# Nanobody mutations at the terminal helices of profilin

Target, profilin from Sauria: MAGWQSYVDNLMCDGCCQEAAIVGYCDAKYVWAATAGGIFQSITPVEIDMIVGKDREGFFTNGLTLGAKKCSVIRDSLYVDGDCTMDIRTKSQGGEPTYNVAVGRAGRVLVFVMGKEGVHGGGLNKKAYSMAKYLRDSGF

Starting binder, a 116-residue nanobody: QVQLVESGGGLVRTGGSLRLSCAASGSDSDIIGAKWYRQAPGLQREWIATILPDGYKRYASSVEGRFTGSRENEETVYLYLNNLEPEDTAVYYCEVMLVKRLDPYWGQGTQVTVSS

The predicted pose of the binder on its target:
């Protein structure tokens, strides 16, 4: 129960997200904190590598997974200065709803948020962007 | 509902030390992390220190080795200023992010004056 959980709690505090996470992508390449019981808690190093990898095209064709949940990539600006975000949507496999996911990249960590049903990607993107910028400006 | 107060500034001679305090009070005032800034007269605000909850601390090169940040408890952080020089004269501000608030909070600042 590290202090990193406080950042997850902050991302969750307005009620728009069903889960959030802080995930290391450098030397500490694993989930640092996540909402319990969600898929982000199970994100793997291989899945992290797909998110931060140099191939910025393959995931548009092949999708990717987060905690083994299949997802589509909607928009990628993860390495665009001034943005550093990525928009993702979960895929439905049995008639379940799809959920929007935003990723923000700081210097050492990724910020993940997943909206509740019906929550649009734009607000999630801003939330991930703002937290990632805060952490980047703080040395992460 | 949340009040953030910096304190601990004052007048000190070159080579002296001060401890600045940044304290949050009110409901839901638990601090996630804090950053310290300073602004000397006629200059832009300068970041000087970051203190995050897992013990991570980072300092601007101008103060590294002389200033040390610490977290006293969930509502209070400190900045220890050692071996002060006249160039350290400024108003010092803390910026905190709280667990249950989306936007960071700033204090009103505390004046540090270092005399020759």
């Amino acid at each position: 129960m590290a202090g990193w959980q406080s950042y997850v709690d902050n991302l969750m505090c307005d009620g728009c997200c069903q889960e959030a996470a802080i995930v290391g992508y450098c030397d500490a390449k694993y989930v640092w904190a996540a909402t319990a019981g969600g898929i982000f808690q199970s994100i793997t190093p291989v899945e992290i590598d797909m998110i931060v990898g140099k191939d910025r095209e393959g995931f548009f064709t092949n999708g990717l997974t987060l905690g083994a949940k299949k997802c589509s990539v909607i928009r990628d600006s993860l390495y665009v200065d001034g943005d550093c975000t990525m928009d993702i949507r979960t895929k439905s496999q049995g008639g379940e709803p799809t959920y929007n996911v935003a990723v923000g990249r700081a210097g050492r960590v990724l910020v993940f948020v997943m909206g509740k049903e019906g929550v649009h990607g734009g607000g999630l993107n801003k939330k991930a962007y703002s937290m990632a910028k805060y952490l980047r400006d703080s040395g992460f | 509902q949340v009040q953030l107060v910096e304190s601990g500034g004052g007048l000190v001679r070159t080579g002296g030390s001060l401890r600045l305090s940044c304290a949050a009070s009110g409901s839901d005032s638990d601090i996630i992390g804090a950053k310290w800034y300073r602004q000397a007269p006629g200059l832009q605000r300068e970041w000087i220190a970051t203190i995050l909850p897992d013990g991570y601390k980072r300092y601007a090169s101008s103060v590294e080795g002389r200033f040390t940040g610490s977290r006293e408890n969930e509502e209070t952080v400190y900045l220890y200023l050692n071996n002060l020089e006249p160039e350290d004269t400024a108003v010092y501000y803390c910026e905190v992010m709280l667990v249950k608030r989306l936007d960071p909070y700033w204090g009103q600042g505390t004046q540090v004056t270092v005399s020759s």

The site spanned profilin's N-terminal helix, including W4, Y7 and N10, and its C-terminal helix, including M131, Y134 and S138, with F140 just beyond. Initially, the binder's CDR1 reached both helices, CDR2 lay against G3, W4, Y7, S138 and F140, and CDR3 ran past N10 and Y134.

Numbering is sequential along each chain, without an antibody scheme. Residues cited from 30 to 104 are the binder's, and all others are the target's. All structures and binding effects were computed, not measured. Each mutant was compared with the parent sequence, meaning the best design up to that point.

## Y56->I

Y56->I rendered the binder less potent in the prediction. The CDR2 tyrosine had rested against target F140, and the mutant could not be placed reliably. Losing contact between aromatic rings may have mattered in this background. The parent sequence was kept.

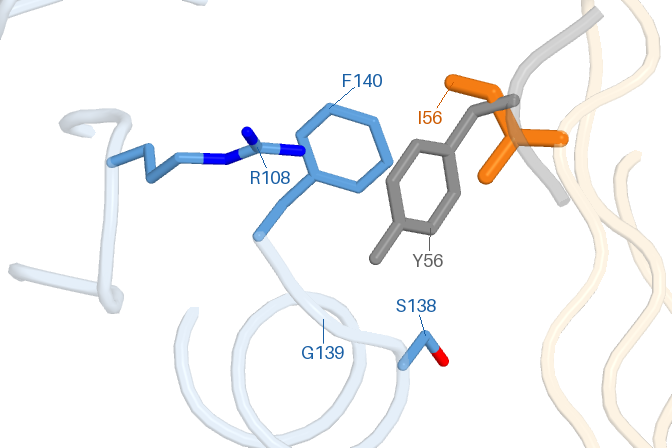
Y56->I near target R108, S138 and F140, with the old side chain gray, the new one orange and target residues blue. Throughout, dashed lines are the polar contacts of just the one model drawn; the discussion ignores those that don't recur across predictions.

## D54->P

D54->P was a predicted improvement and became part of the parent sequence. The CDR2 aspartate had hydrogen-bonded to target W4, whereas proline lay against it. Binder L52 also gained contact with Y134, while T50 drew away from S138. A nonpolar ring plausibly suited the tryptophan better than a charge that is costly to strip of water.

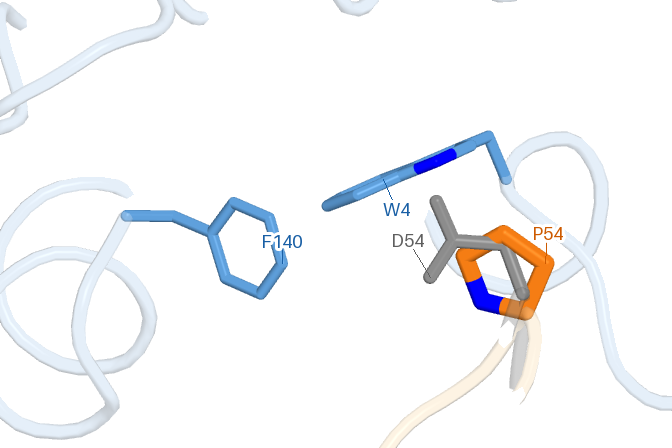
D54->P beside target W4 and F140.

## K35->L and L98->Q

Modelling placed K35->L with L98->Q far below the parent sequence, with no dependable bound structure. In CDR1, K35 had lain against target Y134 and S138 and hydrogen-bonded to the serine, which leucine's side chain cannot do. In CDR3, L98 had bonded to N10 through its backbone, which glutamine could in principle preserve. This mutant alone could not separate the two effects.

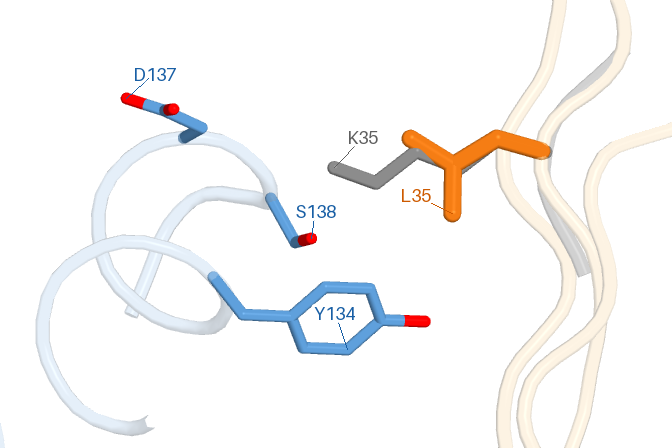
K35->L near target Y134, D137 and S138, with the mutant overlaid on the earlier design's pose.

## K100->G and D103->S

With K100->G and D103->S, predicted engagement waned sharply, and the binding mode became uncertain. Binder K100 had only grazed target C13, and D103 had no consistent partner, so the contacts did not explain the loss. Added flexibility or the removal of two charges might have disturbed CDR3's shape.

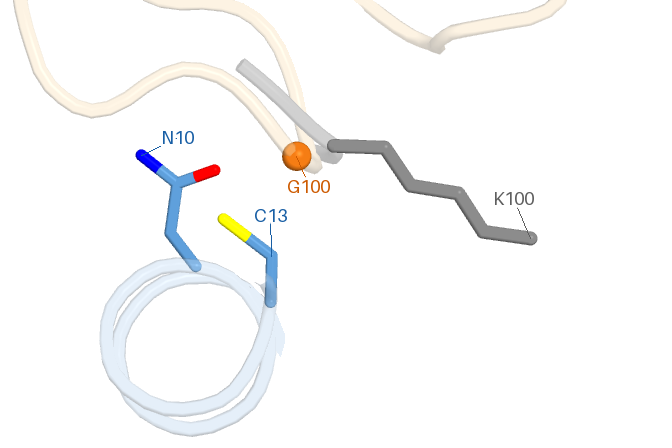
K100->G near target N10 and C13.

## Y56->L and V99->H

The computed effect of Y56->L with V99->H was neutral. Leucine maintained the contact with target F140. In CDR3, V99 had skimmed the N-terminal helix, while histidine settled against S6 and D9 and hydrogen-bonded to D9. Binder I32 also gained a backbone bond to Y7. The extra bonds brought no net advantage, and neither mutation was retained.

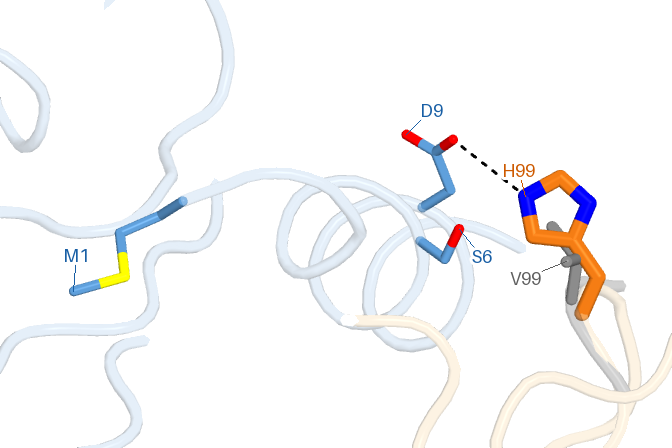
V99->H beside target M1, S6 and D9.

## P54->L

The P54->L mutation spared predicted affinity. Leucine only brushed target M1, G3 and W4, where proline had sat firmly against W4, and binder L52 lost its Y134 contact. The tie suggested that being nonpolar mattered more here than proline's particular shape. Proline stayed.

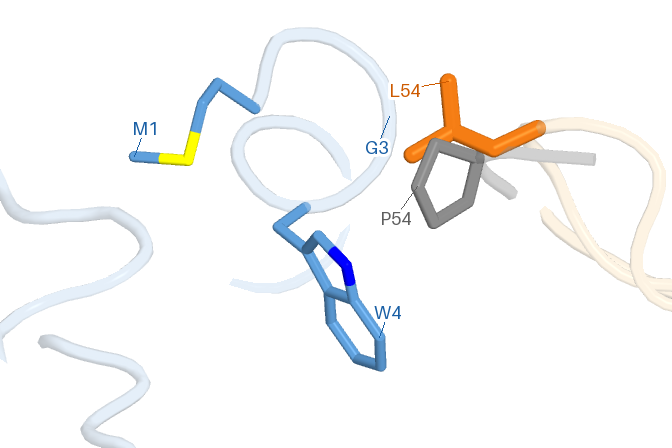
P54->L near target M1, G3 and W4.

## I32->S and V99->F

Together, I32->S and V99->F rendered the binder far less potent in the model, with no trustworthy placement. In CDR1, I32 had covered target S6, Y7 and N10, and serine offered much less nonpolar surface. Phenylalanine meanwhile added bulk where V99 had approached the same helix. Either a gap or crowding could have contributed.

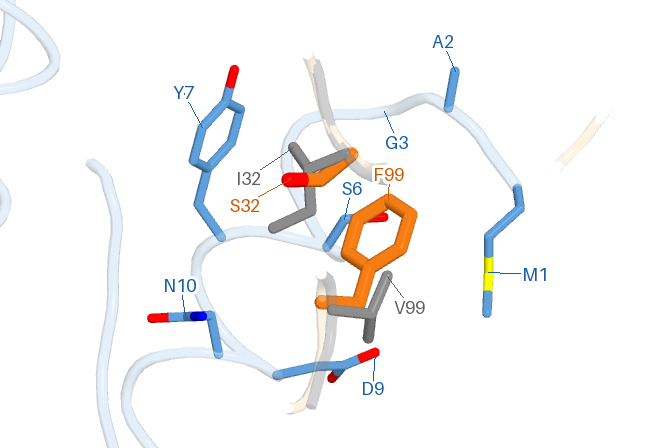
V99->F and I32->S near target S6, Y7, D9 and N10, with the mutant overlaid on the earlier design's pose.

## L52->I

L52->I gave no predicted change from the parent sequence and was not adopted. The CDR2 leucine had reached target Y134, S138 and F140. Isoleucine kept only F140, but binder T50 regained S138. A branched hydrocarbon of the same size was apparently enough, perhaps because its neighbor compensated.

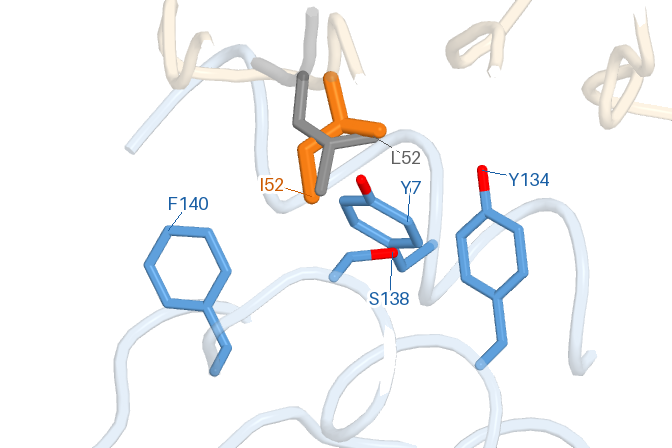
L52->I among target Y7, Y134, S138 and F140.

## K35->V

The prediction put K35->V far below the parent sequence and left its position on profilin unresolved. Valine has neither lysine's long chain, which had lain along target Y134, nor its amino group, which had bonded to S138. As a single mutation, it showed that changing this position was enough to undermine the modelled interface.

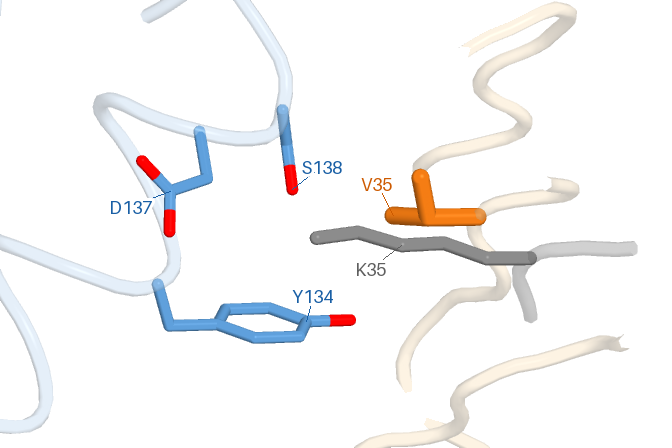
K35->V near target Y134, D137 and S138.

## I32->H

Modelled engagement by the I32->H mutant fell steeply, and no reliable complex emerged. A flat, polar ring probably fitted poorly where isoleucine had met target S6, Y7 and N10. This was consistent with the serine mutant, suggesting a need for aliphatic bulk against this helix.

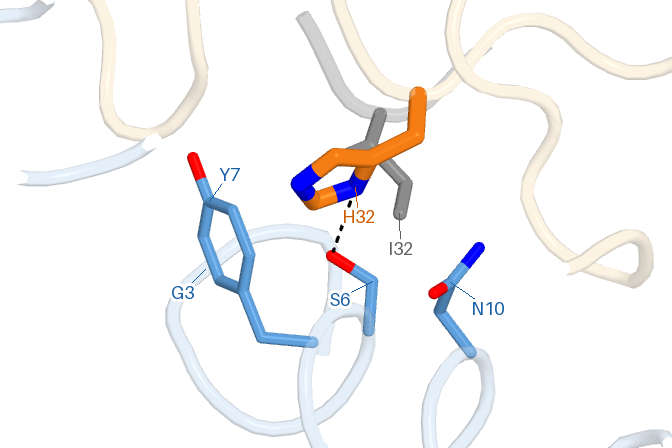
I32->H beside target G3, S6, Y7 and N10.

## D30->L and L52->M

The predicted effect of D30->L with L52->M was detrimental, and the bound arrangement was uncertain. D30 in CDR1 had no lasting target contact, whereas L52 had met target Y134, S138 and F140. Flexible methionine may have filled that space less well, although an indirect effect of losing D30 was also possible.

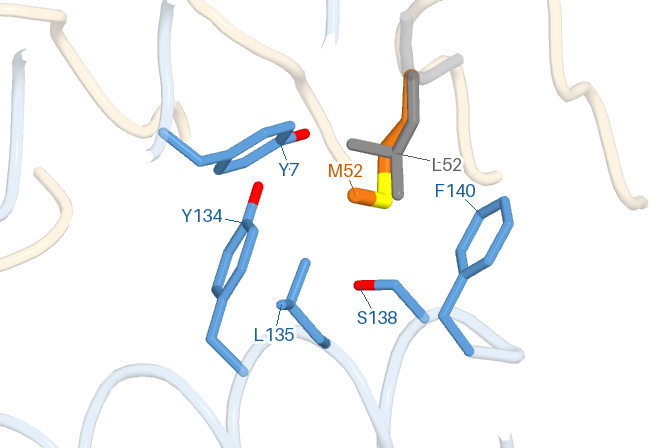
L52->M among target Y7, Y134, S138 and F140.

## Y56->E and L102->F

Y56->E with L102->F left computed affinity about the same. Glutamate kept the contact with target F140 and formed a salt bridge to R108, while binder R58 gained G139. In CDR3, phenylalanine met K127 and S130 in place of leucine's partners, C13 and D14. Gains and losses may have cancelled, and the pair was not carried forward.

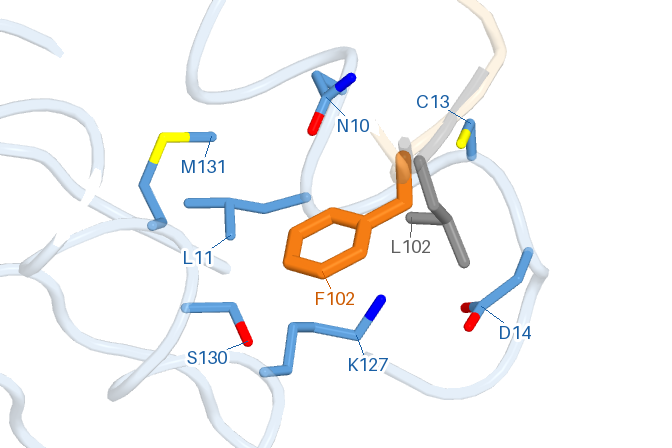
L102->F near target C13, D14, K127 and S130.

## K35->L

K35->L alone rendered the binder far less potent in the prediction, again without a credible pose. The earlier double mutant therefore did not need L98->Q to explain its decline. Leucine, though larger than valine, also failed to replace lysine at target Y134 and S138, pointing to lysine's reach, charge or hydrogen bond as the missing feature.

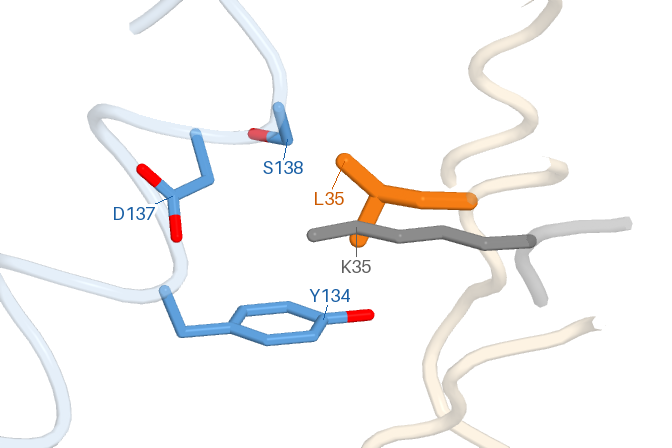
K35->L beside target Y134, D137 and S138.

## P54->E and M97->L

P54->E with M97->L was a predicted regression, with no well-defined binding mode. Binder P54 had lain against target W4, and M97 in CDR3 against M131 and Y134. Glutamate restored an acid beside the tryptophan, where aspartate had fared worse than proline. That made it a plausible cause, but it was not tested alone.

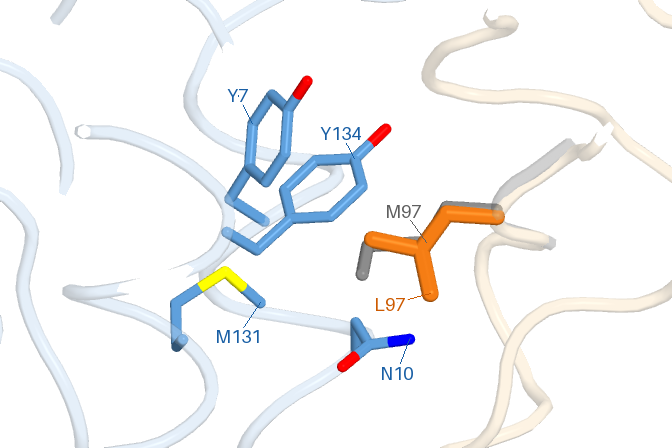
M97->L among target Y7, N10, M131 and Y134.

## T50->L and M97->L

Modelling placed T50->L with M97->L above the parent sequence, and both were carried forward. In CDR2, L50 made fuller contact with target S138 than threonine had, while binder L52 lost that contact. L97 kept M131 and Y134 and added Y7, bridging the two helices. Neither mutation could take sole credit, but leucine was evidently acceptable at 97, which strengthened the suspicion against P54->E.

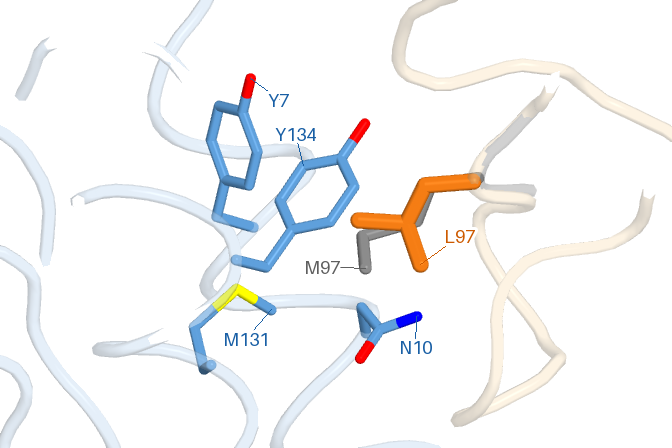
M97->L between target Y7, M131 and Y134.

## L52->P

Predicted engagement by the L52->P mutant waned. Leucine had rested on target F140, but proline made only glancing contact with it and Y7. Binder K35 lost its hydrogen bond to S138, although I32 gained a backbone bond to Y7. Proline's short reach and constrained backbone probably loosened the fit to the C-terminal helix.

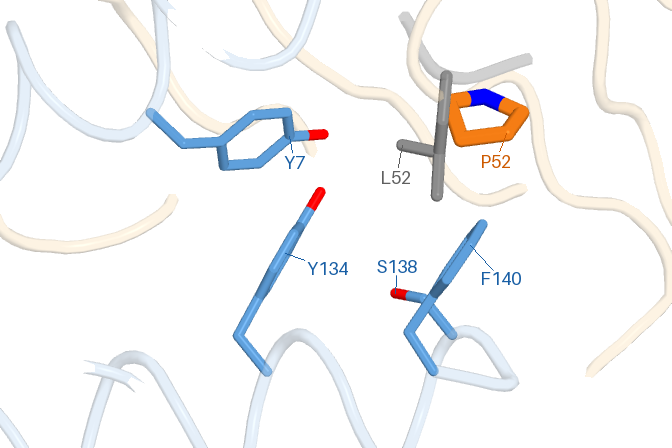
L52->P near target Y7, Y134, S138 and F140.

## L50->T and Y56->I

The computed effect of L50->T with Y56->I was favorable, and this mutant became the parent sequence. The restored threonine scarcely reached target S138, while isoleucine kept the F140 contact. Binder P53 gained a backbone hydrogen bond to Y7, and R58 bonded to the backbone of S138.

Y56->I had been unfavorable in the starting binder, so its effect seemed to depend on context, which now included P54 and L97. Leucine at 50 proved dispensable.

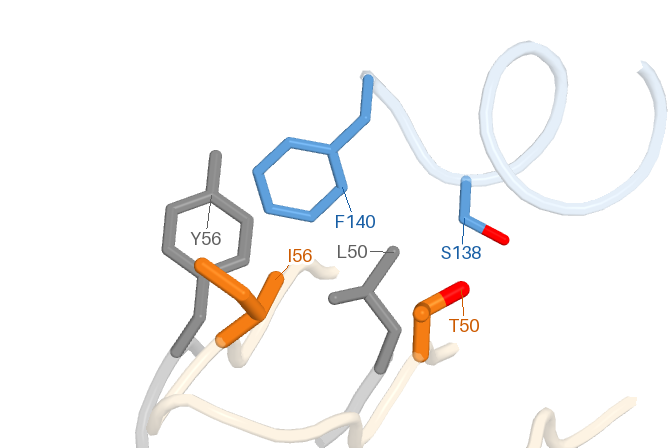
Y56->I and L50->T beside target S138 and F140.

## P53->V

The P53->V mutation boosted predicted affinity and was kept. In CDR2, valine preserved proline's contact with target G3 and its backbone bond to Y7, though it no longer lay against Y7. Binder I32 gained a backbone bond to Y7, and T50 and L52 both closed on S138. Removing one of two adjacent prolines may have let the loop settle against both helices.

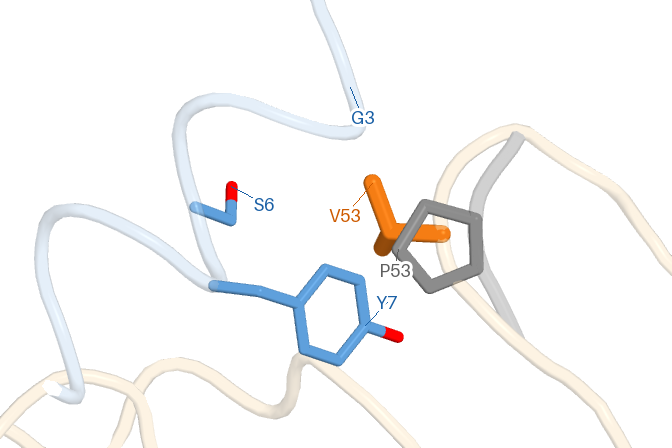
P53->V beside target G3, S6 and Y7.

## The resulting design

The P53->V mutant was the best design overall, with a confidently modelled interface and far better predicted binding than the starting nanobody. It carried P53->V, D54->P, Y56->I and M97->L.

Final binder: QVQLVESGGGLVRTGGSLRLSCAASGSDSDIIGAKWYRQAPGLQREWIATILVPGIKRYASSVEGRFTGSRENEETVYLYLNNLEPEDTAVYYCEVLLVKRLDPYWGQGTQVTVSS

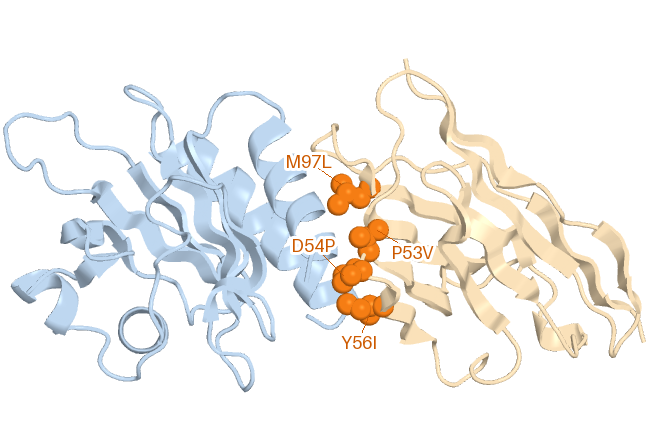
The whole final complex, with profilin pale blue, the binder pale orange and side chains that differ from the start as orange spheres.

## What this target wants from a binder

The predictions favored a binder that held both terminal helices, anchored by two CDR1 residues. These were lysine at 35, lying along target Y134 and bonding to S138, and isoleucine at 32, covering S6, Y7 and N10. Aliphatic replacements at 35 and the polar ones tried at 32 accompanied large predicted losses.

In CDR2, the predictions favored modest nonpolar side chains: leucine or isoleucine at 52 against target F140, valine at 53 over G3, and proline or leucine at 54 near W4. Isoleucine at 56 met W4 and F140 in the final design, but was favorable only in a later, combined change. Proline at 52 and acids at 54 were best avoided.

In CDR3, the favored design placed leucine at 97 between target Y7 and Y134, with the backbones of L98, V99 and R101 bonded to N10. K100 and D103 were worth preserving despite their scant contact, since replacing both was strongly disfavored. Mutants that added polar bonds to target D9 or R108 showed no net predicted gain.